# Tuning a minibinder against a bacterial YCII-related domain-containing protein

Target sequence: MPKYIYIYHGGSKPETEAEQQRVMAAWGAWMEDLGPKLADGGAPVGQSKTVTKDGVSDDGGANPISGYSMVEATDHDEAAKMAAGCPILDDGGTVEIAEILPM

Starting binder, 73 residues: SSRAFRNAESIVLAMKYIFGDSRPDEEFFKATFKLLFGFVKRFAEKFGEKFTEKEIKEMAERLNQRFKELVAQ

Modelled complex:
Amino acid sequence: MPKYIYIYHGGSKPETEAEQQRVMAAWGAWMEDLGPKLADGGAPVGQSKTVTKDGVSDDGGANPISGYSMVEATDHDEAAKMAAGCPILDDGGTVEIAEILPM
Amino acid sequence: SSRAFRNAESIVLAMKYIFGDSRPDEEFFKATFKLLFGFVKRFAEKFGEKFTEKEIKEMAERLNQRFKELVAQ
Repeated sequence: MPKYIYIYHGGSKPETEAEQQRVMAAWGAWMEDLGPKLADGGAPVGQSKTVTKDGVSDDGGANPISGYSMVEATDHDEAAKMAAGCPILDDGGTVEIAEILPM
Repeated sequence: SSRAFRNAESIVLAMKYIFGDSRPDEEFFKATFKLLFGFVKRFAEKFGEKFTEKEIKEMAERLNQRFKELVAQ
């Protein structure tokens, strides 16, 4: 089955412990709904660096990543439909979706 | 390691990101244990991985302890 990376951008940190627990529960519920299609639950990431031939920047450009996951889906449209339930969409974030090409 | 454990671990890492410099109290960790226990149990069911209640509890305790350690760094 084709494999897709979800690259998260944006999102905001919850400010209260109650909100933090609700966000954690929402991520768990969404990941449970993905079930066996969830190939890798992923992780949040910290601040990016960008390396070019001219040096190193302490940022990820205009739209740095905030985390990732990986899923299996029959096609790109299904992977996008599966991502519509992601809690980051309620926190001002987005999910960028690309196929991990088979070797 | 099991798919249930690895996917519940992803939630623990997200929790560490949320709580970077924060110091949650013991009541918060009791609540997170309950959530992690549920995640491991339901993920194991979804992945067809069979564990005893004791094994699920032990996995959730290890995840919660890892979270405590990550926050303390």

The site on this YCII-related protein was a helical face, running from target E17 to D33, together with its flanking loops. Two binder helices lay across it. On helix 1, binder R3, N7 and S10 hydrogen-bonded to the backbone of the target loop between P36 and G42. Hydrophobic residues from both helices covered target M24 and M31, and binder R42, on helix 2, formed a salt bridge with target E32.

All structures and effects on binding here were computed, not measured. Each variant was built on, and compared with, the best design up to that point, called the template.

## 1. N7Q and S10K

The N7Q/S10K variant underperformed the template in predicted binding. Binder N7 and S10 had hydrogen-bonded to the backbone of target G41 and G42, respectively. The variant could not be placed reliably, so its contacts were unknown. A long lysine may have fitted poorly where serine sat so close to the target backbone, but the two mutations were not separated.

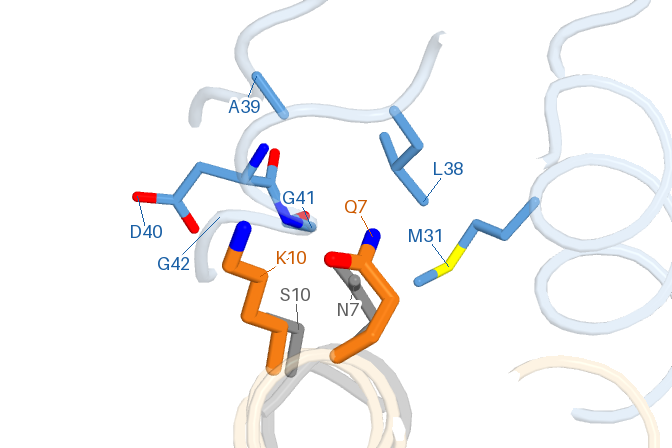
S10K and N7Q laid onto the template's pose near target L38, G41 and G42, with old side chains gray, new ones orange and target residues blue. Throughout, dashed lines are the polar contacts of just the one model drawn; the description keeps to bonds found in a majority of the models.

## 2. S22N

Set against the template, the S22N variant was predicted to bind about the same. The serine, in the loop joining the binder's helices, had no consistent partner, and asparagine only grazed target Q20. Binder N7 also picked up target M31, to no evident benefit. The template stayed as it was.

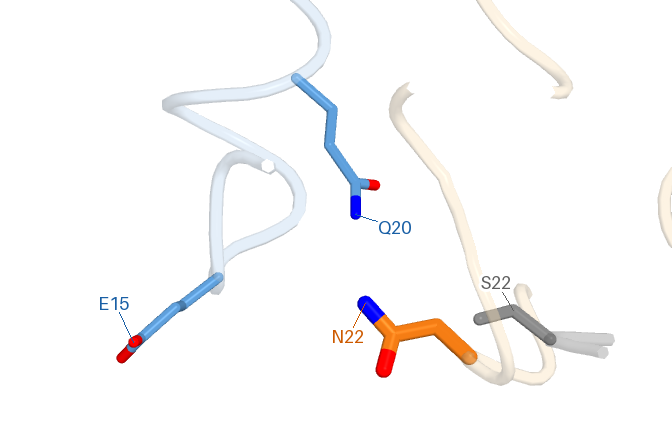
S22N beside target E15 and Q20.

## 3. I11L, D25S and A31T

With I11L, D25S and A31T, the modelled interaction was favoured, and this variant became the template. On helix 1, binder I11 had touched target M24 and M31, whereas leucine lay against W27, G28 and M31. In the binder loop, D25 had held a negative charge near target E17, while serine hydrogen-bonded to that glutamate through both side chain and backbone. On helix 2, threonine firmed up alanine's marginal contact with target Q21. Trading repulsion for hydrogen bonds was an attractive explanation, though any of the three could have contributed.

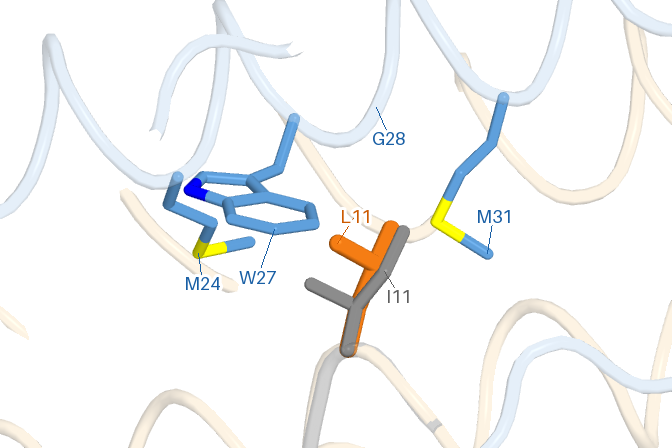
I11L among target M24, W27, G28 and M31.

## 4. N7Y and R42P

Following N7Y and R42P, the target was predicted to be bound far worse than by the template. No dependable pose emerged. Proline could not replace binder R42's salt bridge to target E32 and probably distorted helix 2, since it lacks a backbone amide hydrogen. Tyrosine may also have been too bulky beside target L38 and G41.

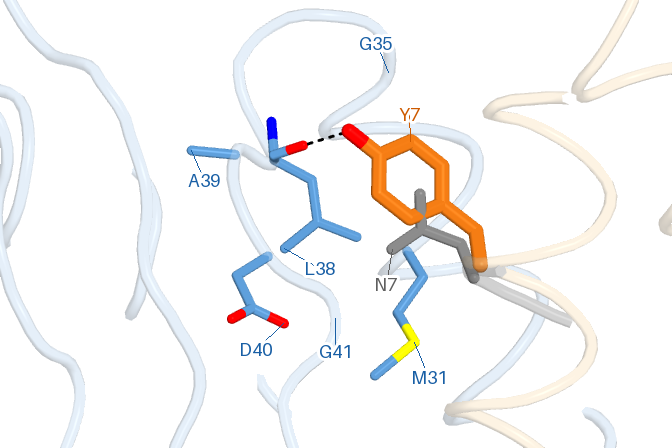
N7Y near target M31, L38 and G41.

## 5. S10T, T31Y and L36M

S10T, T31Y and L36M on the binder sent predicted binding sharply down, and left the docking uncertain. In the template, binder S10 had met target G41 and G42, while binder T31 and L36 had touched target Q21 and M24, respectively. Threonine kept a hydroxyl, but its extra methyl may have crowded the target loop. The two helix 2 mutations could equally have been responsible.

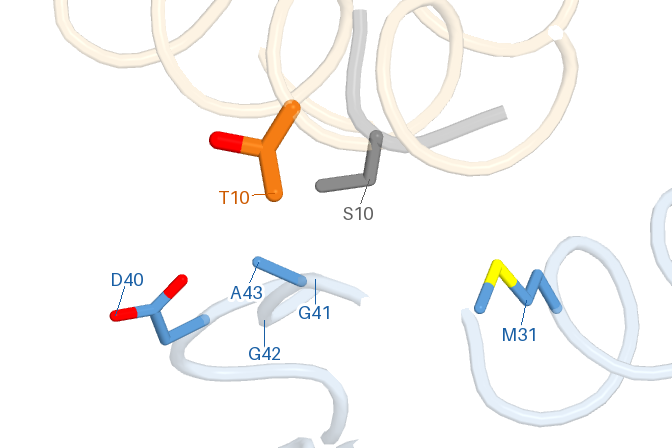
S10T beside target G41, G42 and A43.

## 6. N7F, L11W and S25T

The model indicated that N7F, L11W and S25T greatly weakened the interface. It gave no trustworthy placement for the variant. Binder L11 had fitted against target W27, G28 and M31, and binder N7 against target L38, so large rings at both positions plausibly held helix 1 away. Threonine could in principle have preserved serine's bonds to target E17.

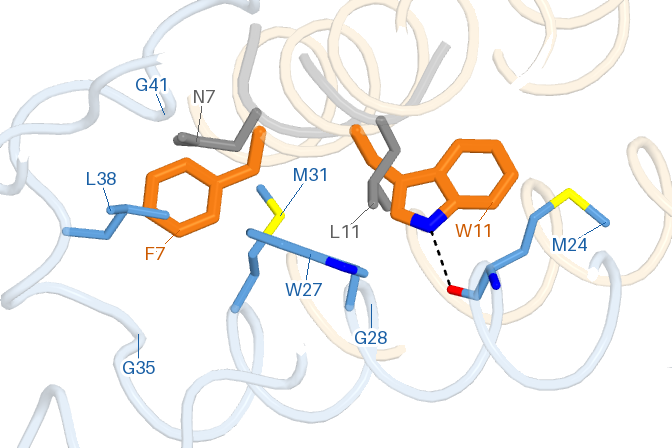
L11W and N7F facing target W27, M31, L38 and G41.

## 7. L11Y, I18W and F43D

The L11Y/I18W/F43D variant fell far short of the template in computed binding. Its pose was unresolved, leaving only the old contacts to reason from. Binder L11 and I18, the latter against target P14, Q20 and V23, both became bulky aromatics. Binder F43, which had covered target M31 and E32, became an acid. Crowding and charge repulsion were both plausible.

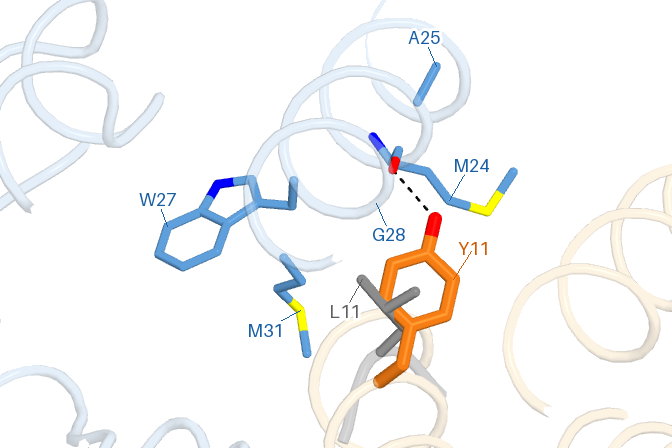
L11Y among target M24, W27, G28 and M31.

## 8. L35F, L36V and F43Y

Compared with the template, the L35F/L36V/F43Y variant was expected to bind more weakly. Along helix 2, binder F35 reached target A25 as well as M24, and binder Y43 added a hydrogen bond to the backbone of target G35. However, binder V36 and F39 no longer held target M24, and binder T31 lost target Q21. The helix may have settled differently, costing more than the new contacts returned.

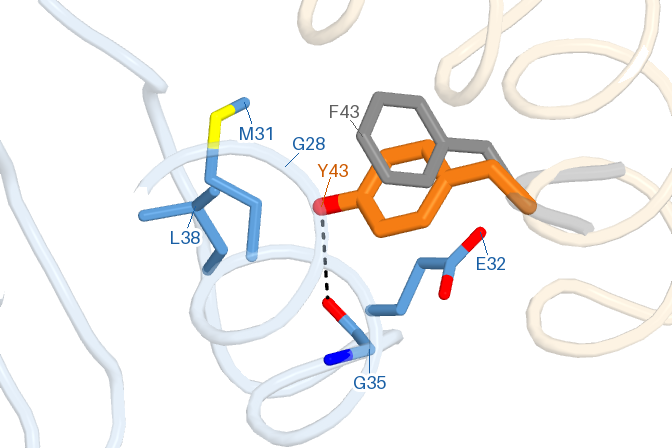
F43Y near target M31, E32 and G35.

## 9. F19V

Under F19V, the predicted interaction was strongly favoured, and the mutation was carried forward. At the end of helix 1, phenylalanine had pressed against target E17 and Q20, whereas valine only brushed Q20 and M24. Target M24 changed partners, gaining binder I18 and F28 while losing L36 and F39, and binder L35 reached target A25. This mutation alone accounted for the gain, perhaps because the ring had kept its neighbours from seating properly.

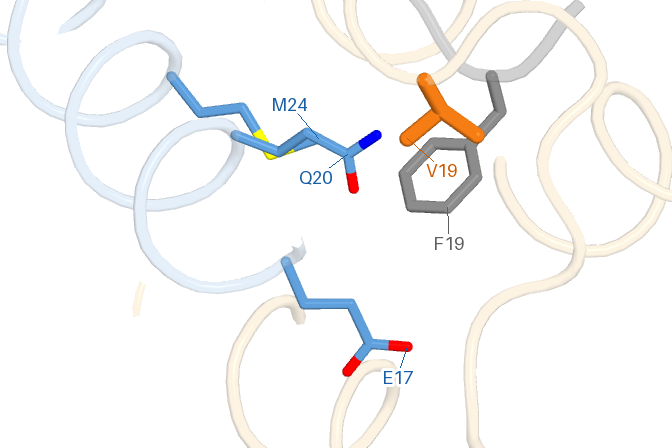
F19V beside target E17, Q20 and M24.

## 10. L35S and F47W

After L35S and F47W, the target was modelled as bound about as well as by the template, which was retained. Serine gave up leucine's hold on target M24 and A25. Farther along helix 2, tryptophan kept target G35 and P36 and extended to L38. Either the loss and gain cancelled, or neither mattered much.

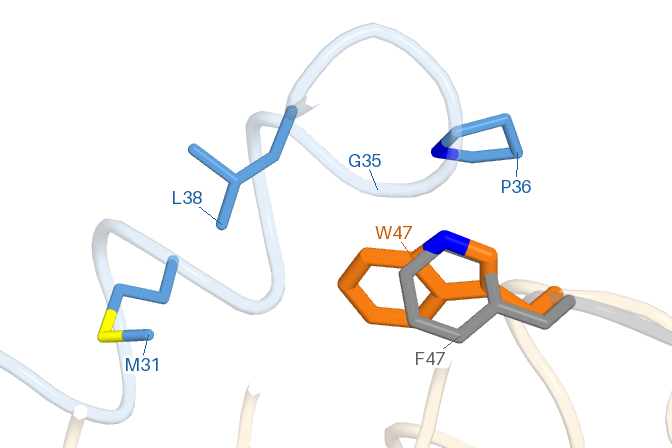
F47W near target G35, P36 and L38.

## 11. L13S, S22N and F43H

L13S, S22N and F43H left predicted binding flat, and none was kept. Binder position 13 still touched target P44 as a serine. Asparagine lost the hydrogen bond that binder S22 now made to target Q20, and histidine met target G35 in place of M31 and E32. Binder N7 gained a bond to the backbone of target L38 as binder R3 lost one to target P36, suggesting a roughly even exchange.

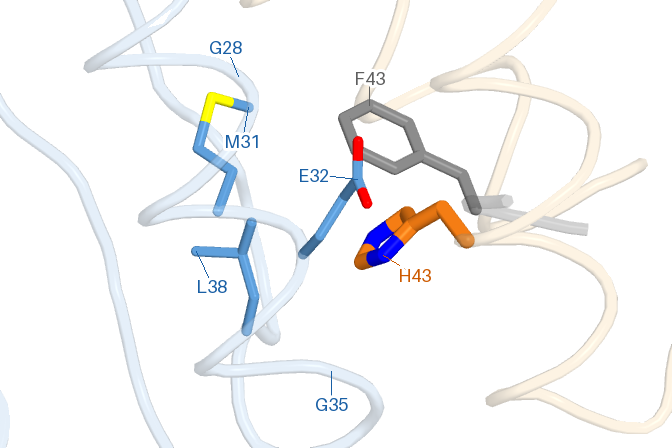
F43H near target M31, E32 and G35.

## 12. L11P, I18T and G20I

According to the model, L11P, I18T and G20I severely weakened the interface. Proline lost target W27 and probably strained helix 1. Threonine kept target P14 and made a backbone hydrogen bond with target Q20, but gave up isoleucine's hydrophobic contacts with V23 and M24. In the binder loop, I20 found no lasting partner. A new salt bridge from binder D21 to target K13 did not compensate.

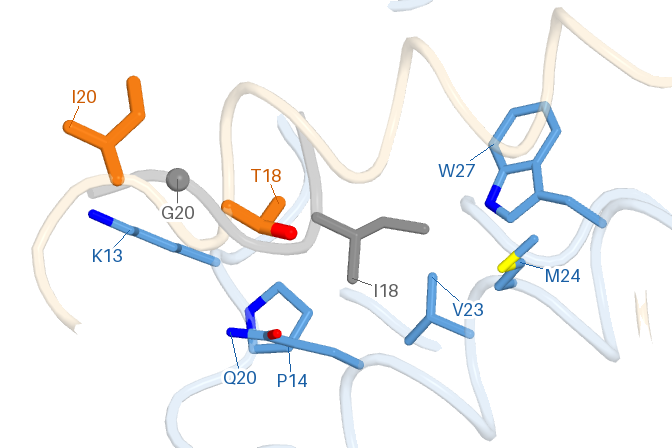
I18T and G20I near target K13, P14, Q20 and V23.

## 13. T31L

The T31L variant paralleled the template in predicted binding and was not adopted. Leucine rested on target Q21 as threonine had, which suggested that this helix 2 position did not depend on a hydroxyl.

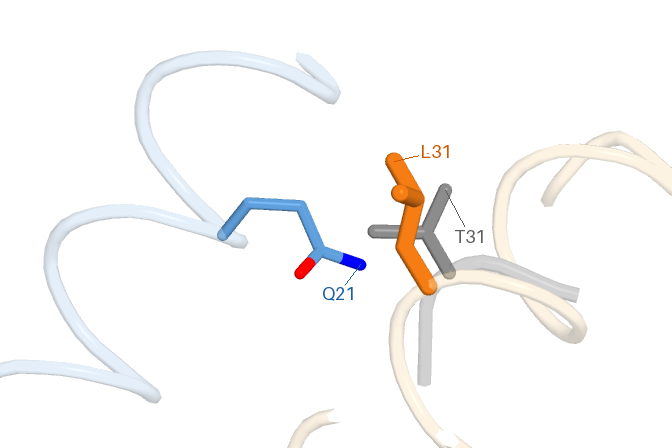
T31L beside target Q21.

## 14. A14I and F47V

Relative to the template, the A14I/F47V variant was predicted to bind tighter, and it took over as template. Binder A14 had scarcely reached target P44, whereas isoleucine extended from helix 1 to target W27. On helix 2, valine kept target P36 but let go of G35. Added hydrophobic contact with the tryptophan seemed the likelier cause, although neither mutation was tried alone.

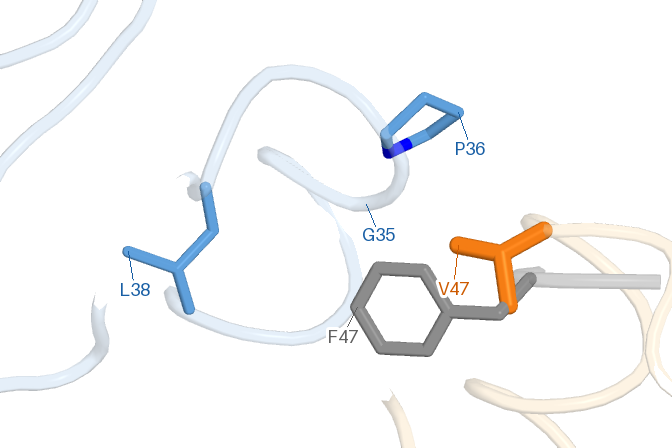
F47V near target G35, P36 and L38.

## 15. R3Q and F43V

With R3Q and F43V, the computed interaction was essentially unaffected, and the template stood. Glutamine reproduced arginine's hydrogen bonds to the backbone of target P36 and L38, so binder position 3 apparently needed no charge. Valine touched target E32 instead of M31, G35 and L38, while binder I14 picked up target M31, perhaps offsetting the missing ring.

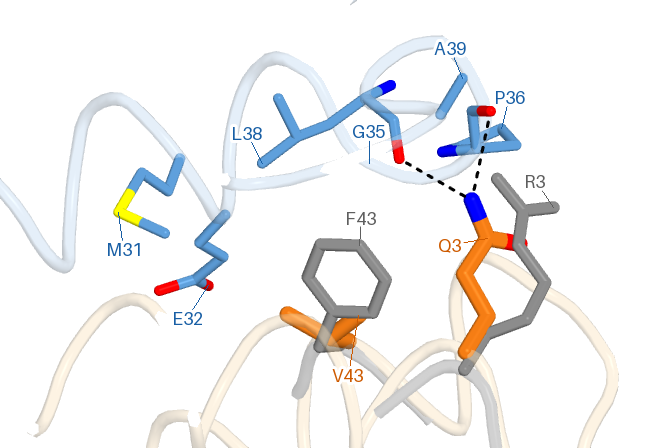
R3Q and F43V facing target M31, E32, P36 and L38.

## 16. S10G, I18M and F39I

Following S10G, I18M and F39I, the target was expected to be bound far worse than by the template. Glycine lost serine's hydrogen bond to target G42 and may have loosened helix 1. Methionine held target P14 and V23 but not Q20 or M24. Isoleucine kept only target G28, where binder F39 had also covered target M31 and E32. With losses at all three positions, no single cause stood out.

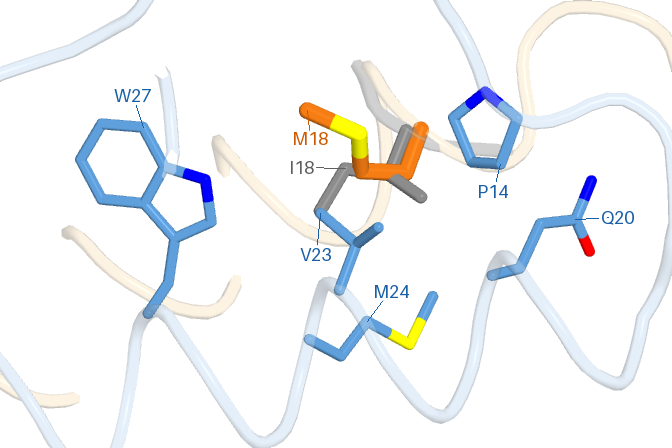
I18M among target P14, Q20, V23 and M24.

## 17. V47L

V47L on the binder kept predicted binding level with the template, so valine stayed. Both side chains lay against target P36, as the aromatic ones had earlier. This end of helix 2 appeared to accept hydrophobic residues of quite different sizes.

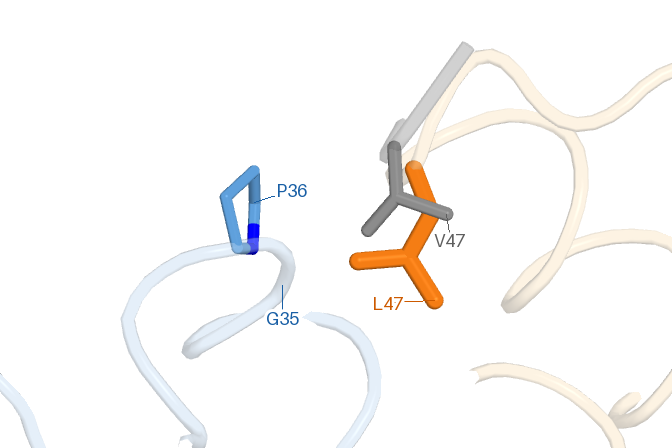
V47L beside target G35 and P36.

## 18. G38D

In the model, G38D left the interface about as strong as before, and it was not kept. Glycine and aspartate alike only skimmed target E32 from helix 2, probably too loosely for the like charges to matter. A salt bridge appeared between binder K46 and target D33 without net benefit.

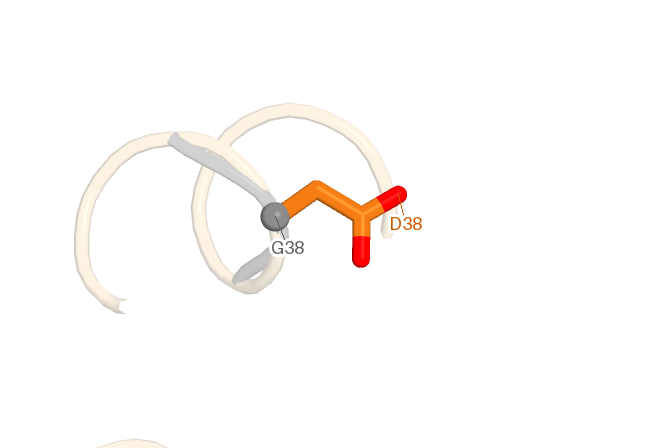
G38D, with no target residue close enough to be drawn.

## 19. N7I

The N7I variant matched the template in predicted binding and did not replace it. Isoleucine gave up the hydrogen bond to target G41 but kept L38 and added D40. That bond therefore looked replaceable, and the earlier setbacks involving binder position 7 more likely reflected side-chain size or the accompanying mutations.

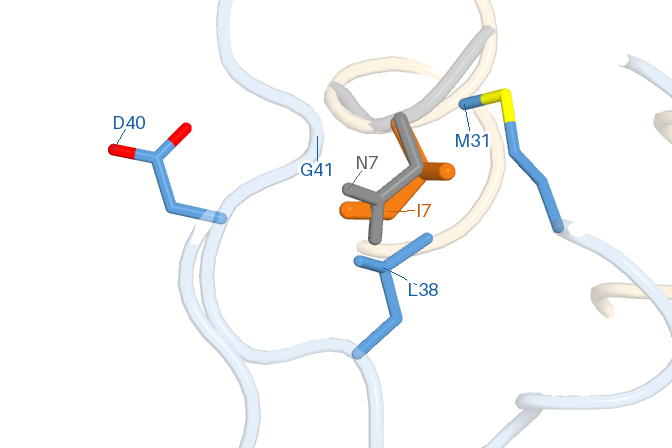
N7I near target L38, D40 and G41.

## The final design

The best design was variant 14, carrying I11L, A14I, F19V, D25S, A31T and F47V. It was predicted to bind far better than the start, and its interface was modelled with confidence.

Final sequence: SSRAFRNAESLVLIMKYIVGDSRPSEEFFKTTFKLLFGFVKRFAEKVGEKFTEKEIKEMAERLNQRFKELVAQ

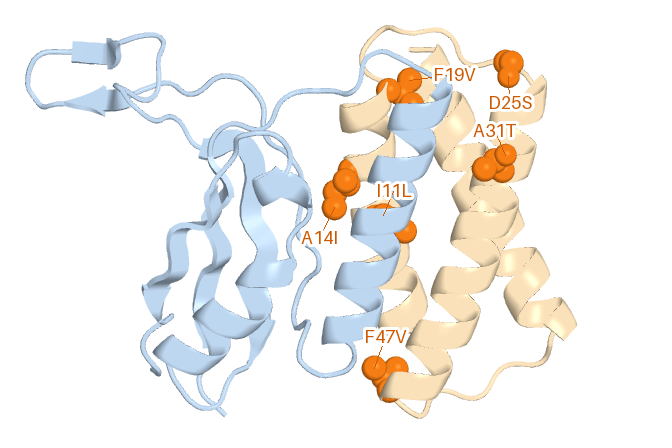
The final complex, with the target pale blue, the binder pale orange and side chains that differ from the start as orange spheres.

## What this target wants from a binder

The predictions favoured medium-sized aliphatic side chains along helix 1: binder L11 and I14 against target W27, M15 on target M24, and I18 among target P14, V23 and M24. The clearest single preference was valine over phenylalanine at binder position 19. On helix 2, binder F28 covered target E17, Q20, Q21 and M24, and binder F39 covered target G28, M31 and E32, though the first was never varied and the second never alone.

Around that core, the favoured designs had serines at binder positions 10 and 25, bonding to target G42 and E17, a hydrogen-bond donor at position 3, and binder R42 paired with target E32. Binder positions 7, 13, 22, 31, 35, 38, 43 and 47 each tolerated some substitution.

The predictions argued against prolines within the helices, large aromatics at binder positions 7, 11 and 18, replacing S10, and acids directly facing target E17 or E32. Those warnings all came from combined mutations, so each remained an inference.